Researcher: Methionine, with its flexible, oily side chain, stands out at this site on the SCP-2 family sterol carrier protein from Halomonas. The binder is a nanobody, numbered sequentially rather than by an antibody scheme.

The target is: MTPSTLDKLQTRFDAQAASGMDEVFQFHFSDANSHYLVVKDGSLAVEEGEHDAPSVTLKMSTDTLKGVMNGEINGMTAFMTGKLKATGNVMLATKLGSLFPVG

The starting nanobody is: QVQLQESGGGLVQPGGSLRLSCAASGLSSGVLAMSWYRQAPGKERELVATTFIKPNEEQYADSVKGRFTISRDNAKNTVSLQMNSLKPEDTAVYYCNLFMAEGGQLRQYWGQGTQVTVSS

Predicted starting complex, target first:
Amino acid sequence: MTPSTLDKLQTRFDAQAASGMDEVFQFHFSDANSHYLVVKDGSLAVEEGEHDAPSVTLKMSTDTLKGVMNGEINGMTAFMTGKLKATGNVMLATKLGSLFPVG
Amino acid sequence: QVQLQESGGGLVQPGGSLRLSCAASGLSSGVLAMSWYRQAPGKERELVATTFIKPNEEQYADSVKGRFTISRDNAKNTVSLQMNSLKPEDTAVYYCNLFMAEGGQLRQYWGQGTQVTVSS
């Protein structure tokens, strides 16, 4: 039930954009179970649950995530309007577009 | 020190036009977007229009598309909002907003606001 959603992130992941990174993106959804992404050395792992020490925590609805992933919502606009909230190393949120480009 | 100065608000009849302007000073390298927000009495502040620095594009709230135009003058560090075919529901305090990346932080800076009133 959530594997296909996770597979979409894997499919879109740009390993070259992630070169040299060692970061954890924690997602808290208002309407679904939390997930986190481990981006390390050009690799992506997507896990359900909470990471012990995330680099950044992103709070949003799953509709917001879908909109951003489909290119329907600009990710910066989502942040500016409060549909996406970020805590921790919030500059990492600006890199999501390059890590998961919309083709 | 980033400072934003709005101007151009006022009282106008329905169907009229106004042009808002916002001059930014004290800018660092790292501007991501310049925007106009508005807040009507009893409502939450809402995004009206945004001009993004990279890629260079604009976005508008559905309620203003085709009537409002955001523009940016990089040489003067100025963002403007041309507001045409104004309606009573456009009445609000309009705020200039600067979205920046500074020292590993995302920051927003706000102007003081300029009142736009559309009334016959």

Modeller: All structures and outcomes here come from a structural model, so they are plausible but unmeasured predictions. The starting nanobody is our first parent, the best design so far, and the model cannot place it reliably on the target.

Researcher: What does phenylalanine in place of Leu32, in the binder's CDR1 loop, do?

Modeller: It is predicted to bind worse. Neither version docks convincingly, so contacts cannot say why.

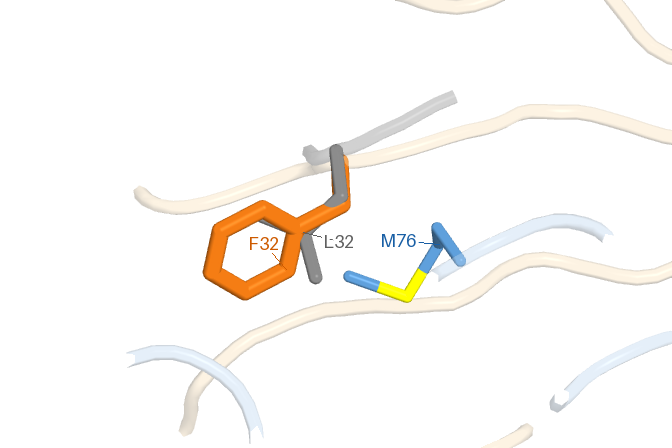
Phenylalanine in place of Leu32 near target Met76, with the old side chain gray, the new orange and target residues blue. These views use one predicted model apiece and draw its polar contacts as dashes; the text counts only contacts that most of the models share.

Researcher: And leucine in place of Ala33 in CDR1, with glycine in place of Ala101 in CDR3?

Modeller: Predicted binding is reduced. The placement stays uncertain, and neither substitution can be singled out.

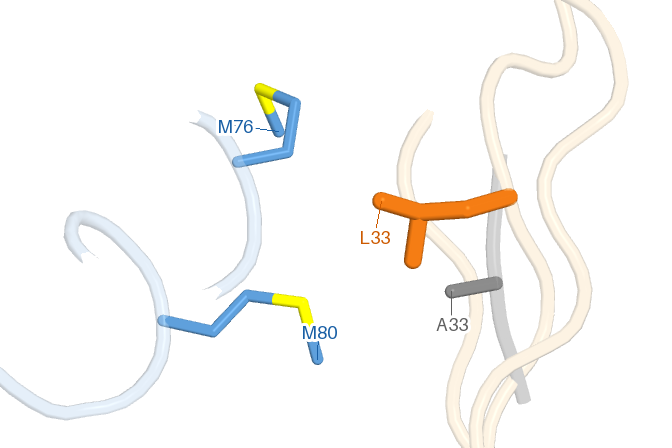
Leucine in place of Ala33, with target Met76 and Met80.

Researcher: Alanine in place of Glu57, in CDR2?

Modeller: Predicted binding is essentially unchanged. Removing the charge leaves the pose unresolved, and the parent stays.

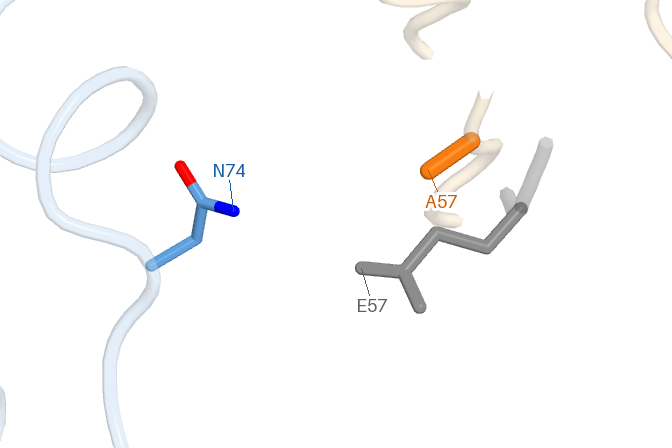
Alanine in place of Glu57, with target Asn74.

Researcher: Phenylalanine in place of Leu32, now with valine in place of Ala101?

Modeller: The pair is predicted to be damaging. Both add hydrophobic bulk, but no dependable interface emerges.

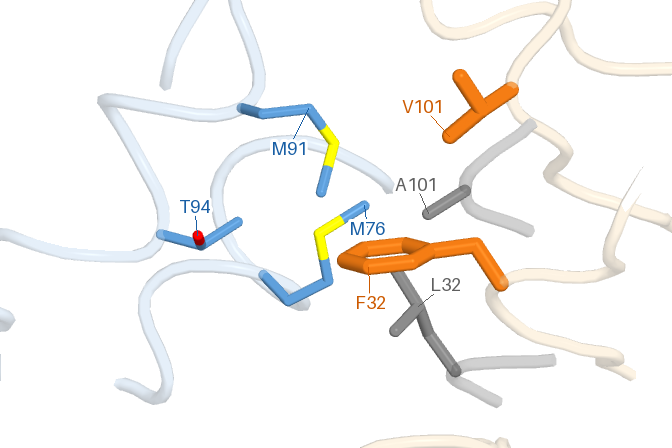
The substitutions at 32 and 101, with target Met76, Met91 and Thr94.

Researcher: Valine in place of Ala33?

Modeller: This design is predicted to bind worse. Position 33 may prefer a small side chain, though there is no trustworthy pose to check.

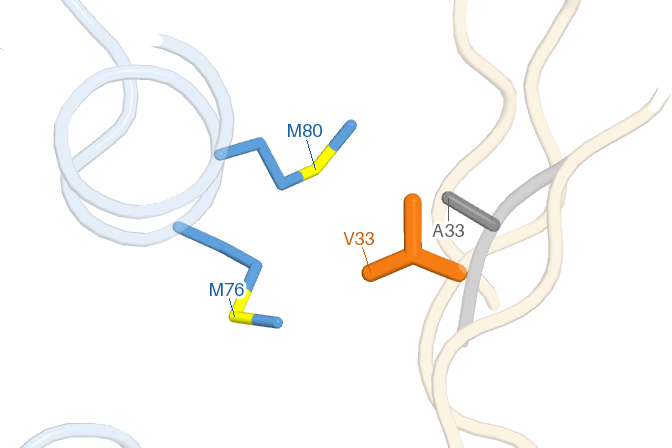
Valine in place of Ala33, with target Met76 and Met80.

Researcher: Phenylalanine in place of Leu106 and histidine in place of Gln108, both in CDR3?

Modeller: Predicted binding is greatly improved, and this becomes the parent. A defined pose now appears. Phe106 lies against target Phe79, Ala86, Val90 and Thr94, a largely nonpolar patch that plausibly suits a broad aromatic ring. His108 rests on target Met80 and hydrogen-bonds to its backbone. The substitutions arrive together, so neither takes sole credit.

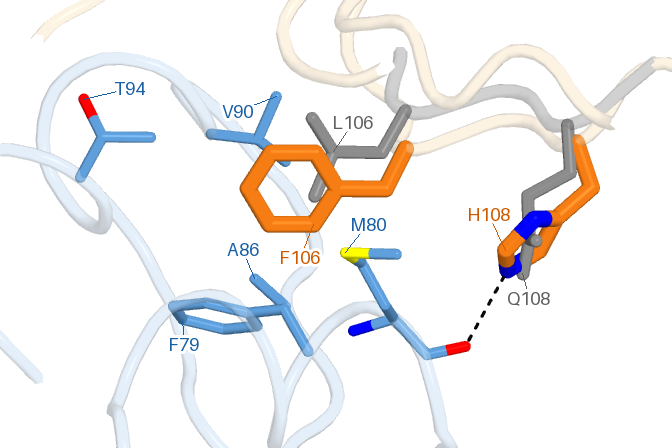
The substitutions at 106 and 108, the old binder overlaid on the new pose, with target Phe79, Met80, Ala86, Val90 and Thr94.

Researcher: Arginine in place of Ser35 in CDR1, with isoleucine in place of Gly104 in CDR3?

Modeller: That is predicted to bind much worse, and the defined pose is lost. Ser35 grazes target Met80 in the parent, while Gly104 brushes target Thr87, Gly88 and Val90. Either larger replacement might crowd the interface.

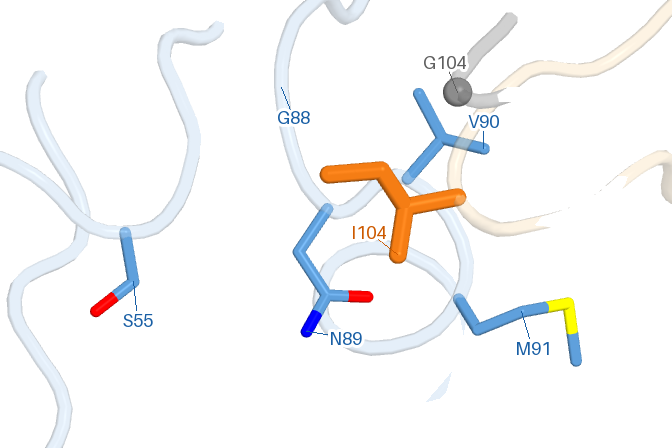
Isoleucine in place of Gly104, overlaid on the parent's pose, with target Ser55, Gly88, Asn89, Val90 and Met91.

Researcher: Glycine in place of Phe99 and tryptophan in place of His108, both in CDR3?

Modeller: Predicted binding is sharply reduced, with no reliable placement left. The parent's Phe99 nestles against target Met76, Phe79 and Met80, which glycine has no side chain to do. Tryptophan may also spoil the fit that His108 has at Met80.

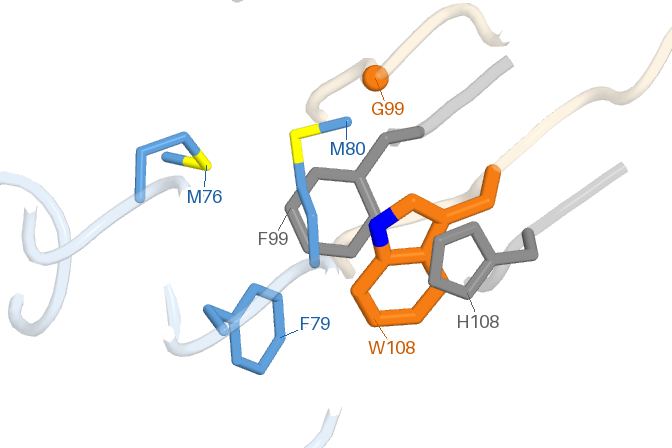
The substitutions at 99 and 108, with target Met76, Phe79 and Met80.

Researcher: Histidine in place of Phe99, on its own?

Modeller: It is predicted to be severely damaging, and the pose again dissolves. Histidine keeps a ring, but a smaller, more polar one, which suggests that these oily target residues need a substantial hydrophobic partner.

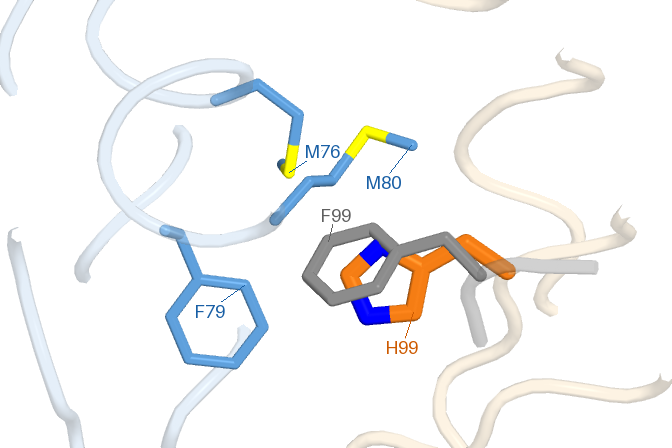
Histidine in place of Phe99, with target Met76, Phe79 and Met80.

Researcher: Aspartate in place of Leu32?

Modeller: The design is predicted to bind far worse. Leu32 only skims target Met76, and aspartate keeps no lasting contact. New packing of the binder's framework Leu47 on target Thr81, and Phe106 on target Met91, does not compensate. A charge may be costly beside this nonpolar surface, though phenylalanine's earlier result suggests that size or shape matters too.

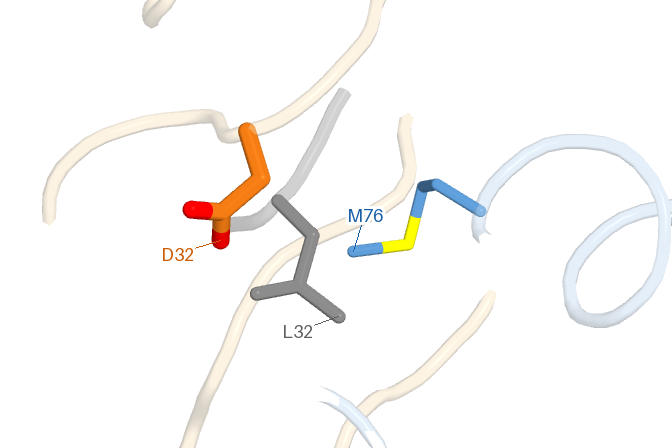
Aspartate in place of Leu32, with target Met76.

Researcher: Isoleucine in place of Phe52, in CDR2?

Modeller: Predicted binding is improved, making this the parent. Phenylalanine reaches target Met76 and Met80, isoleucine only Met76. Meanwhile the binder's Glu57 gains a hydrogen bond to target Asn74, and its Gln59 loses one to target Thr77. The smaller side chain may let the loop settle differently.

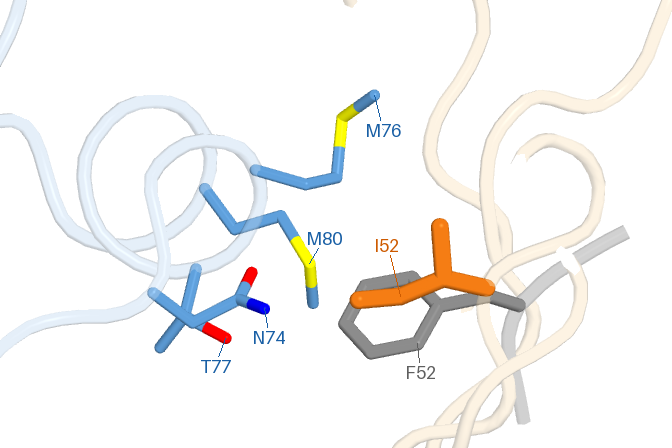
Isoleucine in place of Phe52, with target Asn74, Met76, Thr77 and Met80.

Researcher: Tyrosine in place of Ile52, with lysine in place of Glu57?

Modeller: Together they are predicted to bind worse. Tyrosine keeps Met76 and adds Met80. It and the binder's Gln59 hydrogen-bond to target Thr77, and the Gly104 backbone bonds to target Gly88. However, lysine drops the bond to Asn74, Gln59 no longer rests on Asn74, and Leu47 leaves Met80. Those losses may outweigh the gains.

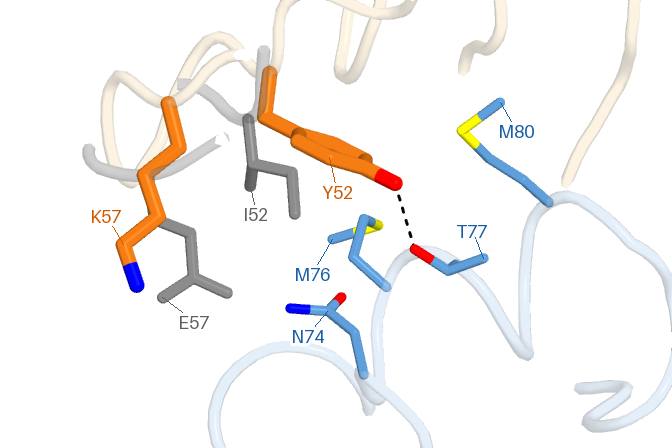
The substitutions at 52 and 57, with target Asn74, Met76, Thr77 and Met80.

Researcher: Aspartate in place of Ile52?

Modeller: Predicted binding is reduced. Aspartate still meets target Met76, but a carboxylate is probably a poor partner for it. The binder's Leu47 also loses Met80, and Glu57 its bond to Asn74.

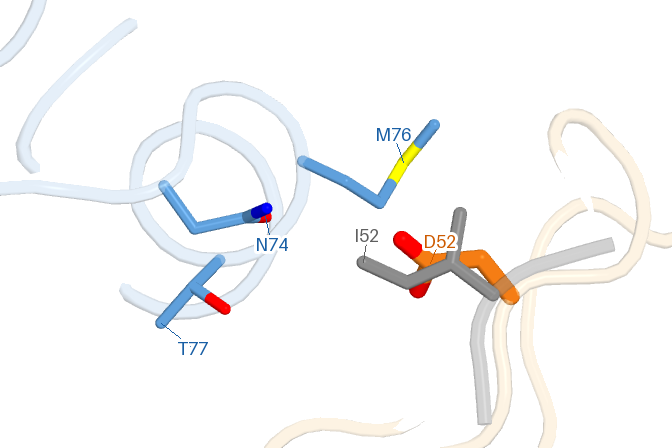
Aspartate in place of Ile52, with target Asn74, Met76 and Thr77.

Researcher: Glutamate in place of Lys54, also in CDR2?

Modeller: The charge reversal is predicted to be tolerated, without displacing the parent. Neither side chain engages the target consistently, which probably explains the indifference.

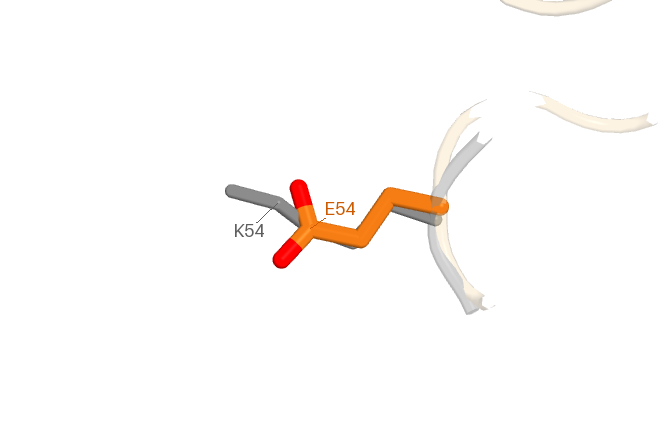
Glutamate in place of Lys54, with no target residue close enough to draw.

Researcher: Leucine in place of Ile52?

Modeller: It is predicted to bind much worse. Both isomers lie against target Met76, so the contacts do not explain this. Isoleucine's branch near the backbone may matter, but hydrophobicity alone is evidently not enough.

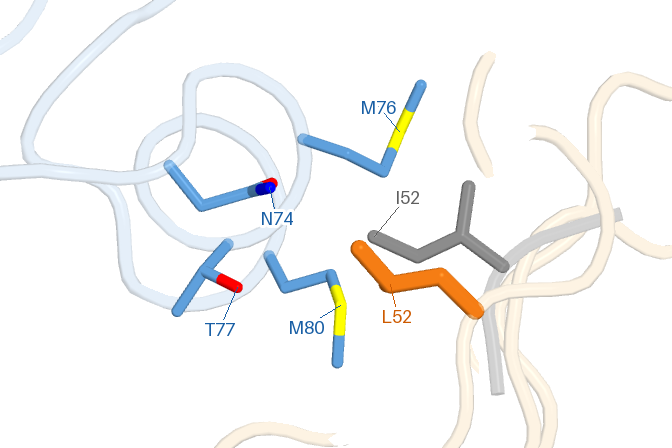
Leucine in place of Ile52, with target Asn74, Met76, Thr77 and Met80.

Researcher: Asparagine in place of Gly104 and glutamate in place of Gln105, in CDR3?

Modeller: The pair is predicted to be advantageous and becomes the parent. Where glycine brushes target Gly88 and Val90, Asn104 sits against Gly88 and forms a backbone-to-backbone hydrogen bond with it. Gln105 grazes target Val90, and Glu105 lightly touches both that and Ala86. The bond may steady the loop, but the two substitutions cannot be separated.

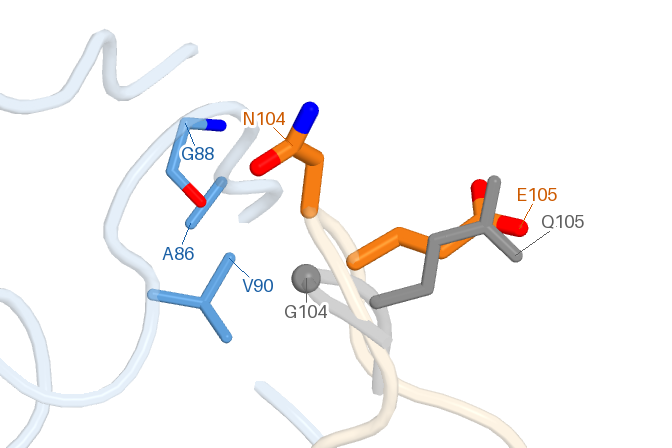
The substitutions at 104 and 105, with target Ala86, Gly88 and Val90.

Researcher: Glycine in place of Asn104, with glutamine in place of His108?

Modeller: Predicted binding is greatly reduced. The pose becomes uncertain, and with it the backbone bonds to target Gly88 and Met80. Earlier parents dock with Gly104, so losing histidine is the likelier cause, although this design does not isolate it.

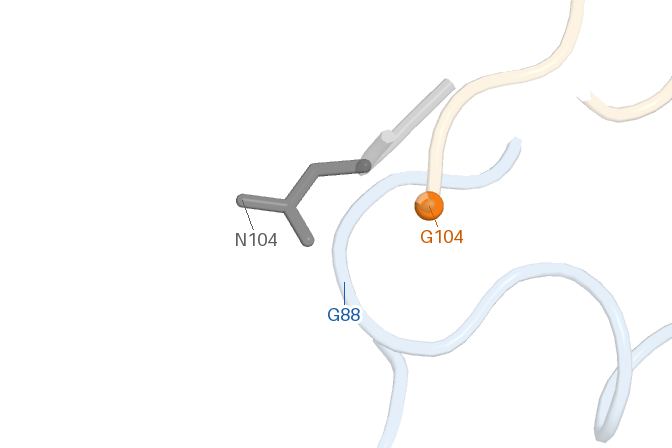
Glycine in place of Asn104, overlaid on the parent's pose, with target Gly88.

Researcher: Which design is best overall?

Modeller: The one carrying Ile52, Asn104, Glu105, Phe106 and His108. It is predicted to bind far better than the start, with moderate confidence in the interface.

Its sequence is: QVQLQESGGGLVQPGGSLRLSCAASGLSSGVLAMSWYRQAPGKERELVATTIIKPNEEQYADSVKGRFTISRDNAKNTVSLQMNSLKPEDTAVYYCNLFMAEGNEFRHYWGQGTQVTVSS

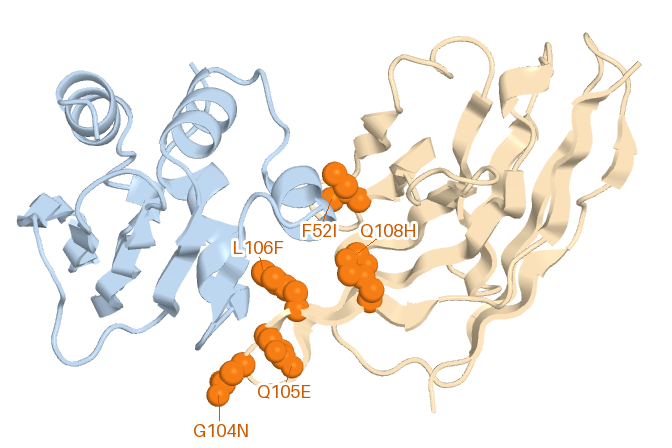
The final complex, target pale blue and binder pale orange, with side chains that differ from the start as orange spheres.

Researcher: What does this target want from a binder?

Modeller: The predictions favor hydrophobic cover for its helical surface, chiefly from CDR3. Phe99 meets target Met76, Phe79 and Met80, and Phe106 meets Phe79, Ala86, Val90 and Thr94. Around these rings, the binder's Leu32 covers Met76 and Met91, Ala33 and Leu47 touch Met80, Ala101 touches Met91, and position 52 does best with isoleucine against Met76.

Polar groups are favored where they find partners: His108 at the backbone of target Met80, Asn104 at that of Gly88, and Glu57 at Asn74. Position 54 accepts either charge.

The predictions argue against histidine at 99, aspartate or phenylalanine at 32, and aspartate or leucine at 52. Extra bulk at 33 also looks unfavorable, as, less certainly, do replacing His108 and enlarging 35 and 104 together.